The target is a methylated-DNA-[protein]-cysteine S-methyltransferase DNA binding domain-containing protein from Gammaproteobacteria.

Target sequence: MNNTFDRFCLVLSQLPKGYVCSYGHLAKLAGLGGPRQSSQLLKHLPSDSTLPWYRVVNAQGKLADFVGADKQRLLLEAEGITFTSAGYIPRHYFL

Starting antibody Fv, numbered sequentially along each chain: VH: QVQLQQSGAELAKPGASVNLSCKASGYTFTDYDIHWVKQRPGQGLEWIGYIITEVGSASYNQQFKDKATLTADKSSSTAYMQLSRLTYEDSSVYYCARTGGGGWSDGAILAVWGTGTTVTVSS VL: DVLMTQIPLSLPVSLGDQASISCRSSQNLSDSSGKNFLEWYLQKPGQSPKLLIYKASNRASGVPDRFSGSGSGTDFTLKISRVEAEDLGVYYCFQGIHSPRTFGSGTKLEIK

Predicted starting complex, target first:
């Protein structure tokens, strides 16, 4: 596949509702060099994208410290994910 | 053209509730968040909170969480804010505003503003 | 809450003057990528606010190029190279990265 971004979007579109994927795991699924490249490709999503960017979290289950983190939490909660009191996502929500 | 048309002026007594509407047109309502802003007469702007119109989840400025309730009706492309237990301090113009985008790196850019609704709380 | 301090509170000008408005935040408005989440809004008398500048330096659609934003971190500036009558009103800076979102106190741009 000559278009790394298209493969990334396809893999991202397949992440199931009610679950999360780590940046590193997403990178493996999409054939990327690592979790930083996952993060960079997420930044290239169009502003009106319907892809589930919010289902991608760090491997420890903590939301990244970024401008969209409070919206990410609301979206994940709307899908039935329950955060711990410390703000982490339990392992059973991970793919 | 993108527009947010807000409901007309409200006159209410202390202790009452009012429901303010913000009707969206010219775009896909569920693709963008709606924020609400208060402006007291002759004063600056205060951020109240926002609603994710696609899922109906809302987040509030702590100062307003017991005052304002945000909802959205997808079928009518309308966002609502209910103000409860009104006091004289709630007399203000209230704006709704739509974000410029919904991507993970965009933040709360208030790209399109509604027409404003004046609420007057008087005995 | 993030405090947004604007200077000056009132800015009397003659038409054609350059105007400069400062906004300082009590917390850093940059994310890890270096983007600055600072907006400028103009509210003309009797009107709703209108977006002028987003992410510190990007002009919104339809905003004339005489408006420019600059700054980073905690210190930001809005400049108008040649003030026109349609530019008069109250300018607000705004941060959208920290909860709650907060506005500056406003700067009234008015004719001498």
């Amino acid at each position: 596949m000559n278009n790394t971004f298209d493969r990334f979007c396809l893999v991202l579109s397949q992440l199931p509702k009610g679950y999360v994927c780590s940046y590193g795991h997403l990178a493996k699924l999409a054939g990327l060099g690592g979790p930083r490249q996952s993060s960079q490709l997420l930044k290239h999503l169009p502003s009106d994208s319907t892809l589930p960017w919010y289902r991608v979290v760090n491997a420890q289950g903590k939301l990244a410290d970024f401008v969209g983190a409070d919206k990410q939490r609301l979206l994940l909660e709307a899908e039935g994910i329950t955060f711990t009191s410390a703000g982490y996502i339990p392992r059973h929500y991970f793919l | 053209q993108v527009q947010l048309q807000q409901s007309g002026a409200e006159l209410a007594k202390p202790g009452a509730s009012v429901n303010l509407s913000c009707k969206a047109s010219g775009y896909t309502f569920t693709d963008y968040d709606i924020h609400w802003v208060k402006q007291r007469p002759g004063q600056g702007l205060e951020w109240i909170g926002y609603i994710i119109t696609e899922v109906g989840s809302a987040s509030y400025n702590q100062q307003f969480k017991d005052k304002a309730t945000l909802t959205a009706d997808k079928s009518s492309s309308t966002a609502y804010m209910q103000l409860s237990r009104l006091t004289y301090e709630d007399s203000s113009v209230y704006y709704c505003a739509r974000t410029g985008g919904g991507g993970w790196s965009d933040g709360a850019i208030l790209a399109v503003w509604g027409t404003g609704t004046t609420v007057t709380v008087s005995s | 809450d993030v405090l947004m301090t604007q200077i000056p509170l009132s800015l009397p000008v003659s038409l054609g003057d350059q105007a400069s408005i400062s906004c300082r935040s009590s917390q850093n408005l940059s994310d890890s990528s270096g983007k600055n989440f600072l907006e400028w809004y103009l509210q003309k008398p009797g009107q709703s606010p209108k977006l002028l500048i987003y992410k510190a330096s990007n002009r919104a659609s339809g905003v004339p190029d005489r408006f420019s934003g600059s700054g980073s971190g905690t210190d930001f500036t809005l400049k108008i190279s040649r003030v026109e009558a349609e530019d008069l009103g109250v300018y607000y800076c705004f941060q959208g990265i920290h909860s709650p979102r907060t506005f500056g106190s406003g700067t009234k741009l008015e004719i001498k």

All structures and binding changes here are computed predictions, not lab measurements.

The first variant is light-chain S99A, at a CDR-L3 serine with no stable target contact. Predicted affinity is on par with the starting design, which remains the current lead. Alanine makes no stable contact either, which probably explains the tie.

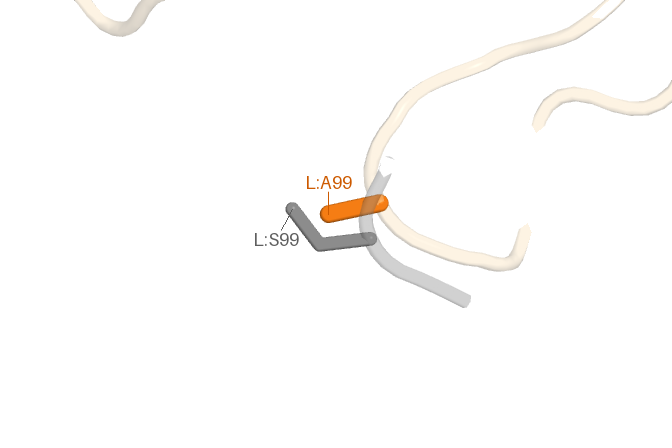
Light-chain S99A, with the old side chain gray and the new one orange; target residues, blue in close-ups, are too distant to appear. The close-ups each come from a single predicted structure, whose polar contacts are dashed; only those that persist from model to model count as bonds in the text.

Light-chain S33M replaces a CDR-L1 serine that grazes target K43. The change leaves predicted affinity essentially unaltered and is not kept. Methionine rests against K43, but covering a flexible lysine apparently adds little.

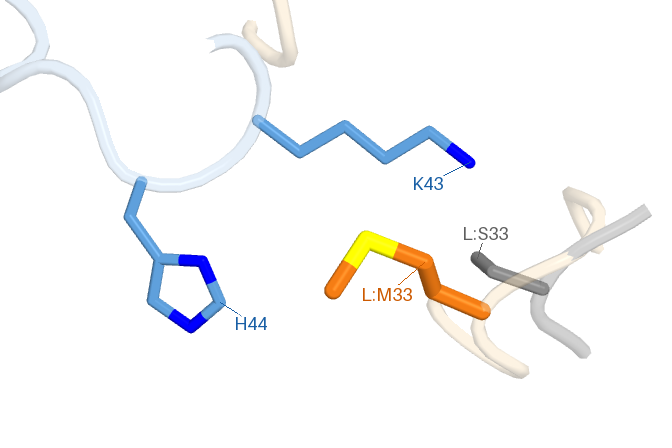
Light-chain S33M beside target K43 and H44.

Heavy-chain G107Q/light-chain S33D changes that same serine and a CDR-H3 glycine that brushes target V67. By prediction, the binder may well hold on just as before, so the current lead stays. Glutamine packs against V67, aspartate forms a salt bridge with target K43, and heavy-chain Y50 gains a hydrogen bond to the target K71 backbone. The cost of taking polar groups out of water may offset these additions.

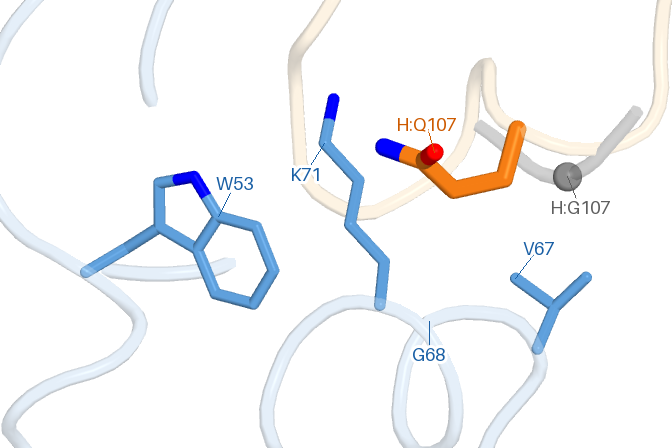
Heavy-chain G107Q with target W53, V67, G68 and K71.

Heavy-chain I52R/S105Y alters a CDR-H2 isoleucine seated against target K71, L74 and L75, and a CDR-H3 serine that skims target K43 and V67. With these in place, the binder is predicted to underperform the current lead badly. No reliable pose emerges, so contacts cannot explain why, and neither substitution can be singled out.

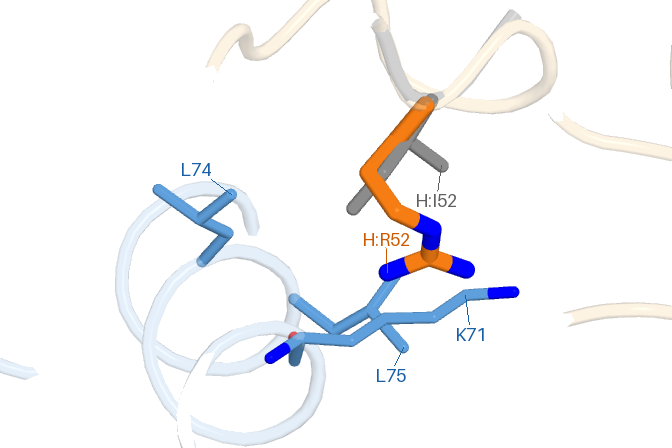
Heavy-chain I52R laid onto the earlier design's pose, near target K71, L74 and L75.

Heavy-chain G107Q now comes alone, at the glycine bordering target V67. In sum, it is a neutral change in predicted binding and is set aside. Glutamine lies against target V67 and G68, and heavy-chain Y50 again bonds to the target K71 backbone, so extra contact need not bring a benefit.

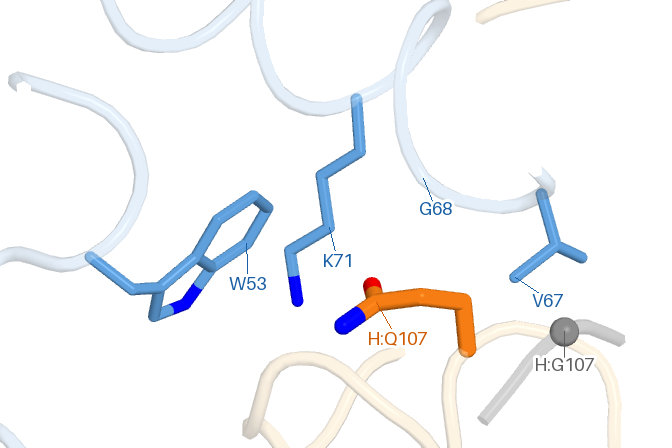
Heavy-chain G107Q near target W53, V67, G68 and K71.

Heavy-chain S105K replaces the serine that skims target K43 and V67. The variant gains predicted affinity and becomes the current lead. Lysine hydrogen-bonds to the backbone of target K43 and L45, and heavy-chain D106 bonds to target S47. Meanwhile, heavy-chain G102 loses its backbone bond to S47, and heavy-chain W104 leaves K43. Lysine's length probably lets its amine reach carbonyls that serine cannot.

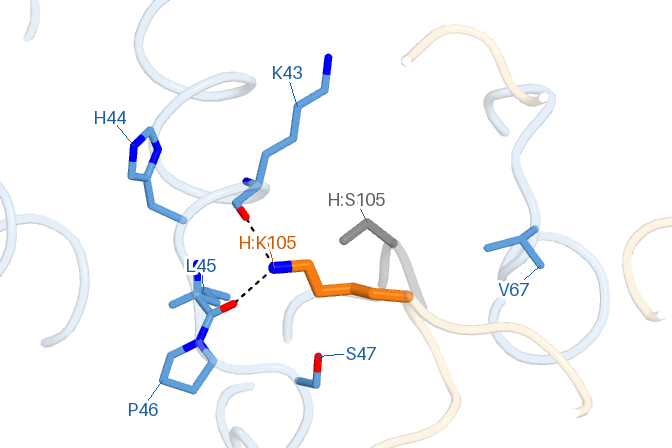
Heavy-chain S105K alongside target K43 through S47 and V67.

Heavy-chain W104F shrinks the CDR-H3 ring that sits against target L45, W53 and F66. The change does not appreciably alter predicted affinity, and tryptophan stays. Phenylalanine retains the W53 contact and pairs its backbone with that of target S47, which heavy-chain K105 now also contacts. A smaller aromatic ring seems sufficient in this setting.

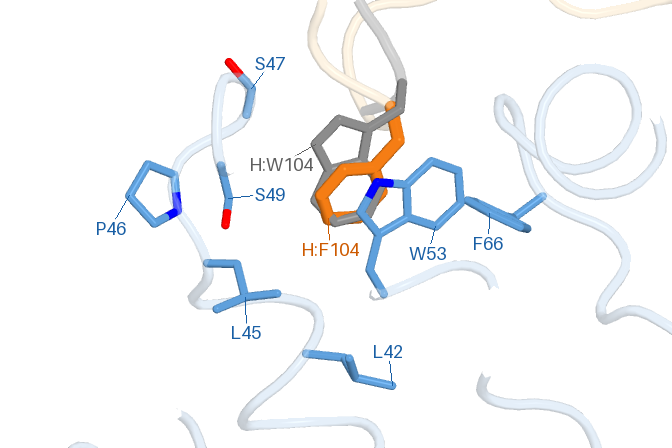
Heavy-chain W104F among target L42, L45, S47, W53 and F66.

Next is heavy-chain Y50R/G103S with light-chain I97V. In CDR-H2, Y50 leans on target L74; in CDR-H3, G103 grazes target S47; and in CDR-L3, I97 meets target V67. The prediction is that this binder may well bind far less avidly. Arginine forms a salt bridge with target D70 instead of covering L74, while serine and valine keep their predecessors' contacts. New contacts elsewhere, with target K43, D65 and F66, do not compensate. Lost aromatic packing is a plausible cause, though it is not isolated.

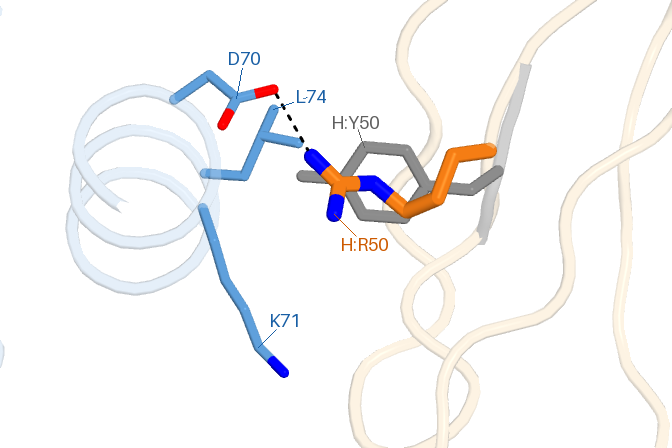
Heavy-chain Y50R facing target D70, K71 and L74.

Heavy-chain Y50L/S57N changes two CDR-H2 residues that both rest on target L74. With this pair in place, the binder falls far below the current lead in predicted binding. Leucine contacts target D70 instead, while asparagine stays on L74 and bonds to its backbone. Both variants that remove Y50 fare poorly, suggesting its ring matters, although each carries other substitutions.

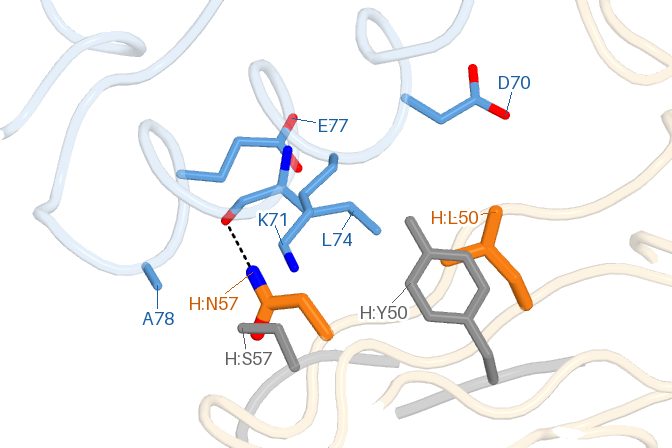
Heavy-chain Y50L/S57N with target D70, K71, L74, E77 and A78.

Heavy-chain G102K comes with light-chain F37Y/I97F. The CDR-H3 glycine lightly touches target S47, D48 and K71, while both light-chain residues, in CDR-L1 and CDR-L3, press on target V67. Overall, this is a predicted improvement and becomes the current lead. Lysine lies against D48, and both rings contact V67. Heavy-chain Y50, W104 and K105 add packing on target D70, V67 and K43, respectively, though heavy-chain D106 loses its bond to S47. Positive charge near D48 and fuller burial of V67 could each help, but the credit cannot be divided.

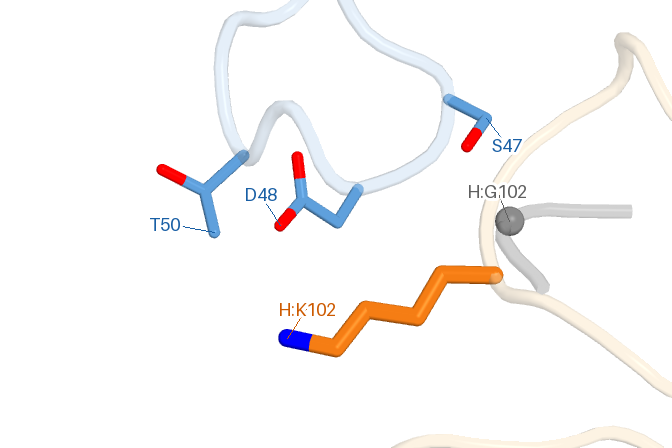
Heavy-chain G102K next to target S47, D48 and T50.

Heavy-chain I52N/G107S revisits the isoleucine on target K71, L74 and L75 and the glycine beside target V67. The variant shows a large loss of predicted affinity. Asparagine holds only L74, serine still just brushes V67, and heavy-chain K105 loses its packing on target K43. Most likely, a polar amide is a poor cover for the target's leucines.

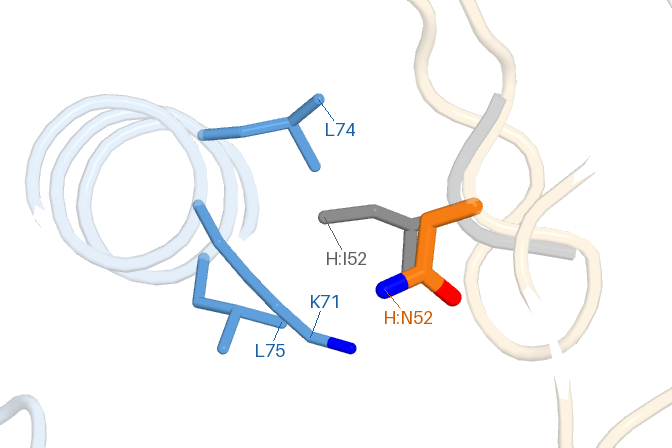
Heavy-chain I52N against target K71, L74 and L75.

Heavy-chain K105Y replaces the lysine that bonds to the backbone of target K43 and L45 and lies along target K43 and S47. The change decreases predicted affinity, so lysine stays. Tyrosine merely grazes target V67, and contacts shift elsewhere, with heavy-chain K102 leaving target D48 and light-chain Y37 leaving V67. This supports the idea that a flexible hydrogen-bond donor fits here better than a rigid ring.

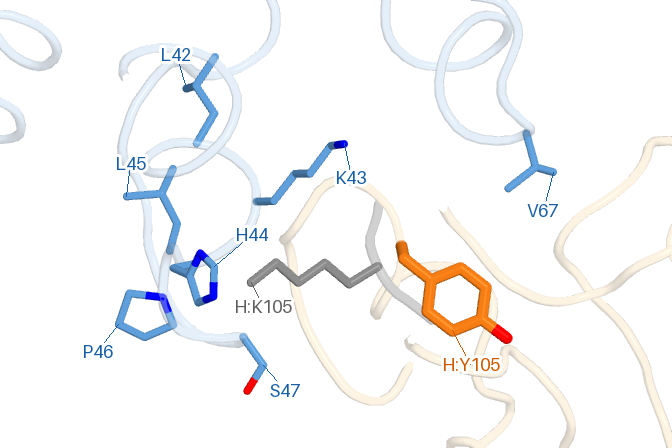
Heavy-chain K105Y with target L42 through S47 and V67.

Heavy-chain G103L/light-chain K35S changes a glycine that skims target S47 and K71, plus a CDR-L1 lysine with no stable target contact. As modelled, the binder may well bind far more avidly, and it becomes the current lead. Leucine lightly touches target L45, P46, S47, S49 and W53, while serine makes no lasting contact. Heavy-chain S59 bonds to target D70 as light-chain R101 loses its salt bridge there, and heavy-chain D106 settles against S47. Leucine may fill a shallow hollow or stiffen CDR-H3, but such light contacts do not fully explain the gain, and K35S may contribute.

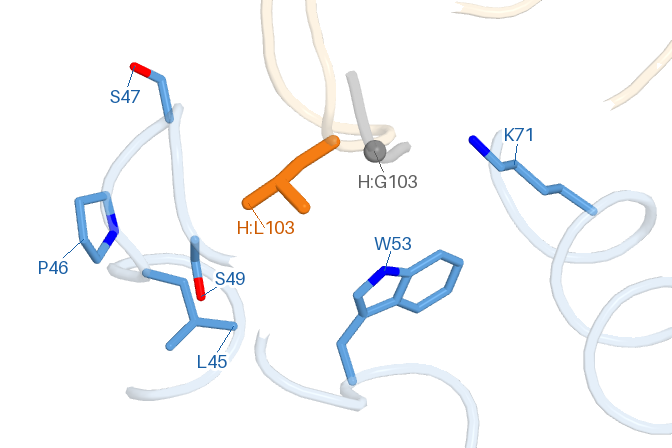
Heavy-chain G103L near target L45, P46, S47, S49, W53 and K71.

Heavy-chain I52D puts an acid where isoleucine meets target K71, L74 and L75. With it in place, the binder is predicted to trail the current lead by a wide margin. Aspartate forms a salt bridge with K71 but abandons the leucines. Heavy-chain Y50 and S59 lose their bonds to target D70, although light-chain R101 regains its bridge. As a lone substitution, this is the clearest sign that position 52 needs hydrophobic packing more than a matching charge.

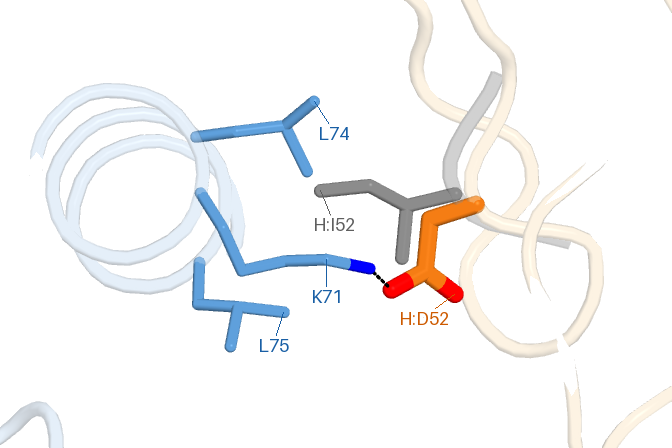
Heavy-chain I52D beside target K71, L74 and L75.

Heavy-chain W104M replaces a tryptophan now nestled among target L42, K43, W53, F66, V67 and G68. In short, it is a major predicted setback. Methionine keeps only W53, F66 and G68, and heavy-chain K105 and D106 lose their packing on target L45 and S47. Since phenylalanine is tolerated in an earlier lead, the important feature is probably a flat, rigid ring.

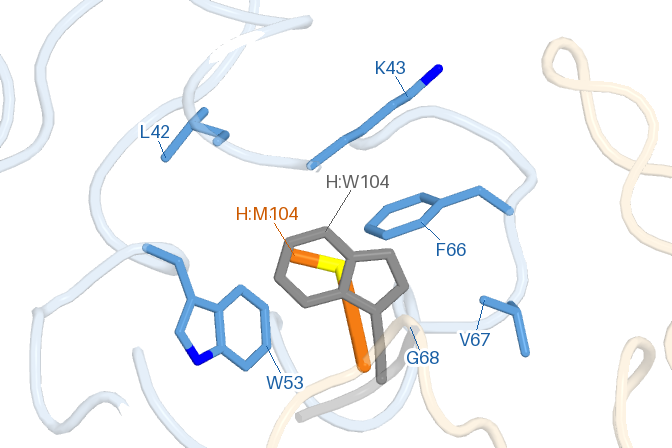
Heavy-chain W104M among target L42, K43, W53, F66, V67 and G68.

Heavy-chain V55M/S57I/K102S changes the CDR-H2 valine on target L75 and A78, the serine on target L74, and the lysine on target D48. The variant suffers a large loss of predicted affinity. Methionine only brushes L75 and A78, isoleucine covers L74 and A78, and S102 trades D48 for hydrogen bonds with target S47 and K71. A looser fit at 55 or lost charge at 102 could be responsible, but no substitution is isolated.

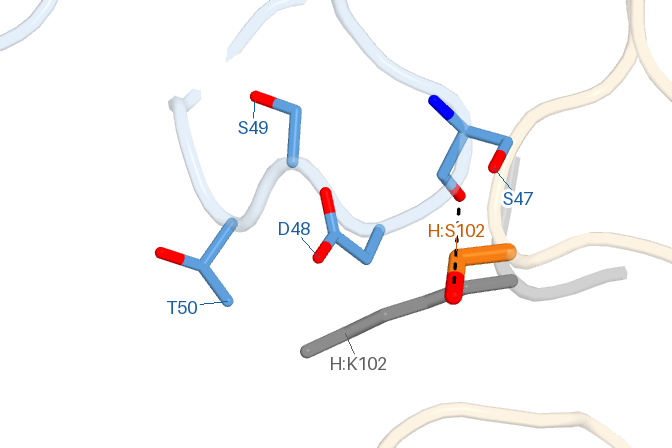
Heavy-chain K102S with target S47, D48, S49 and T50.

The best design overall carries heavy-chain G102K/G103L/S105K and light-chain K35S/F37Y/I97F. It has a confidently modelled interface and is predicted to bind far better than the start.

Final sequence: VH: QVQLQQSGAELAKPGASVNLSCKASGYTFTDYDIHWVKQRPGQGLEWIGYIITEVGSASYNQQFKDKATLTADKSSSTAYMQLSRLTYEDSSVYYCARTGGKLWKDGAILAVWGTGTTVTVSS VL: DVLMTQIPLSLPVSLGDQASISCRSSQNLSDSSGSNYLEWYLQKPGQSPKLLIYKASNRASGVPDRFSGSGSGTDFTLKISRVEAEDLGVYYCFQGFHSPRTFGSGTKLEIK

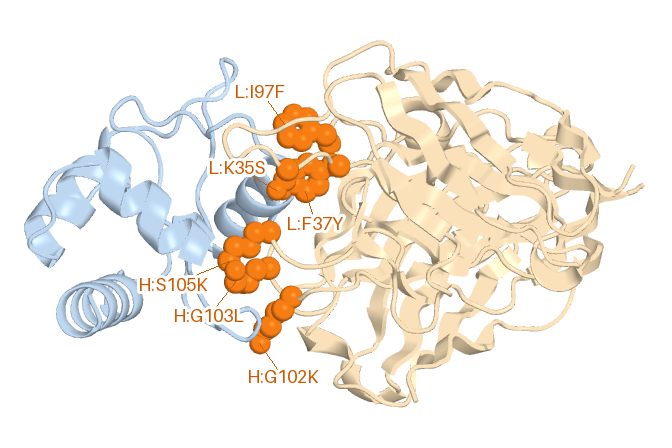
The whole final complex, with the target pale blue, the binder pale orange and side chains that differ from the start as orange spheres.

For this target, the predictions favor hydrophobic cover over its helical K71, L74, L75 and A78, supplied by heavy-chain I52 and probably Y50 and V55. Alongside, heavy-chain D33 pairs with target K71, and heavy-chain Y50 and S59 bond to target D70. In heavy-chain CDR-H3, they favor an aromatic ring at 104 against target W53 and a lysine at 105 reaching the backbone around target L45. Heavy-chain K102 and L103, light-chain S35, and light-chain Y37 and F97 over target V67 are favored too, though only as parts of combinations.

They argue against polar or charged residues at heavy-chain 52, methionine at 104, tyrosine at 105 and, less certainly, removing the ring at 50. Extra contacts from light-chain 33 or heavy-chain 107 bring no predicted benefit, and variants that trade packing on the target's leucines for a salt bridge come out far behind.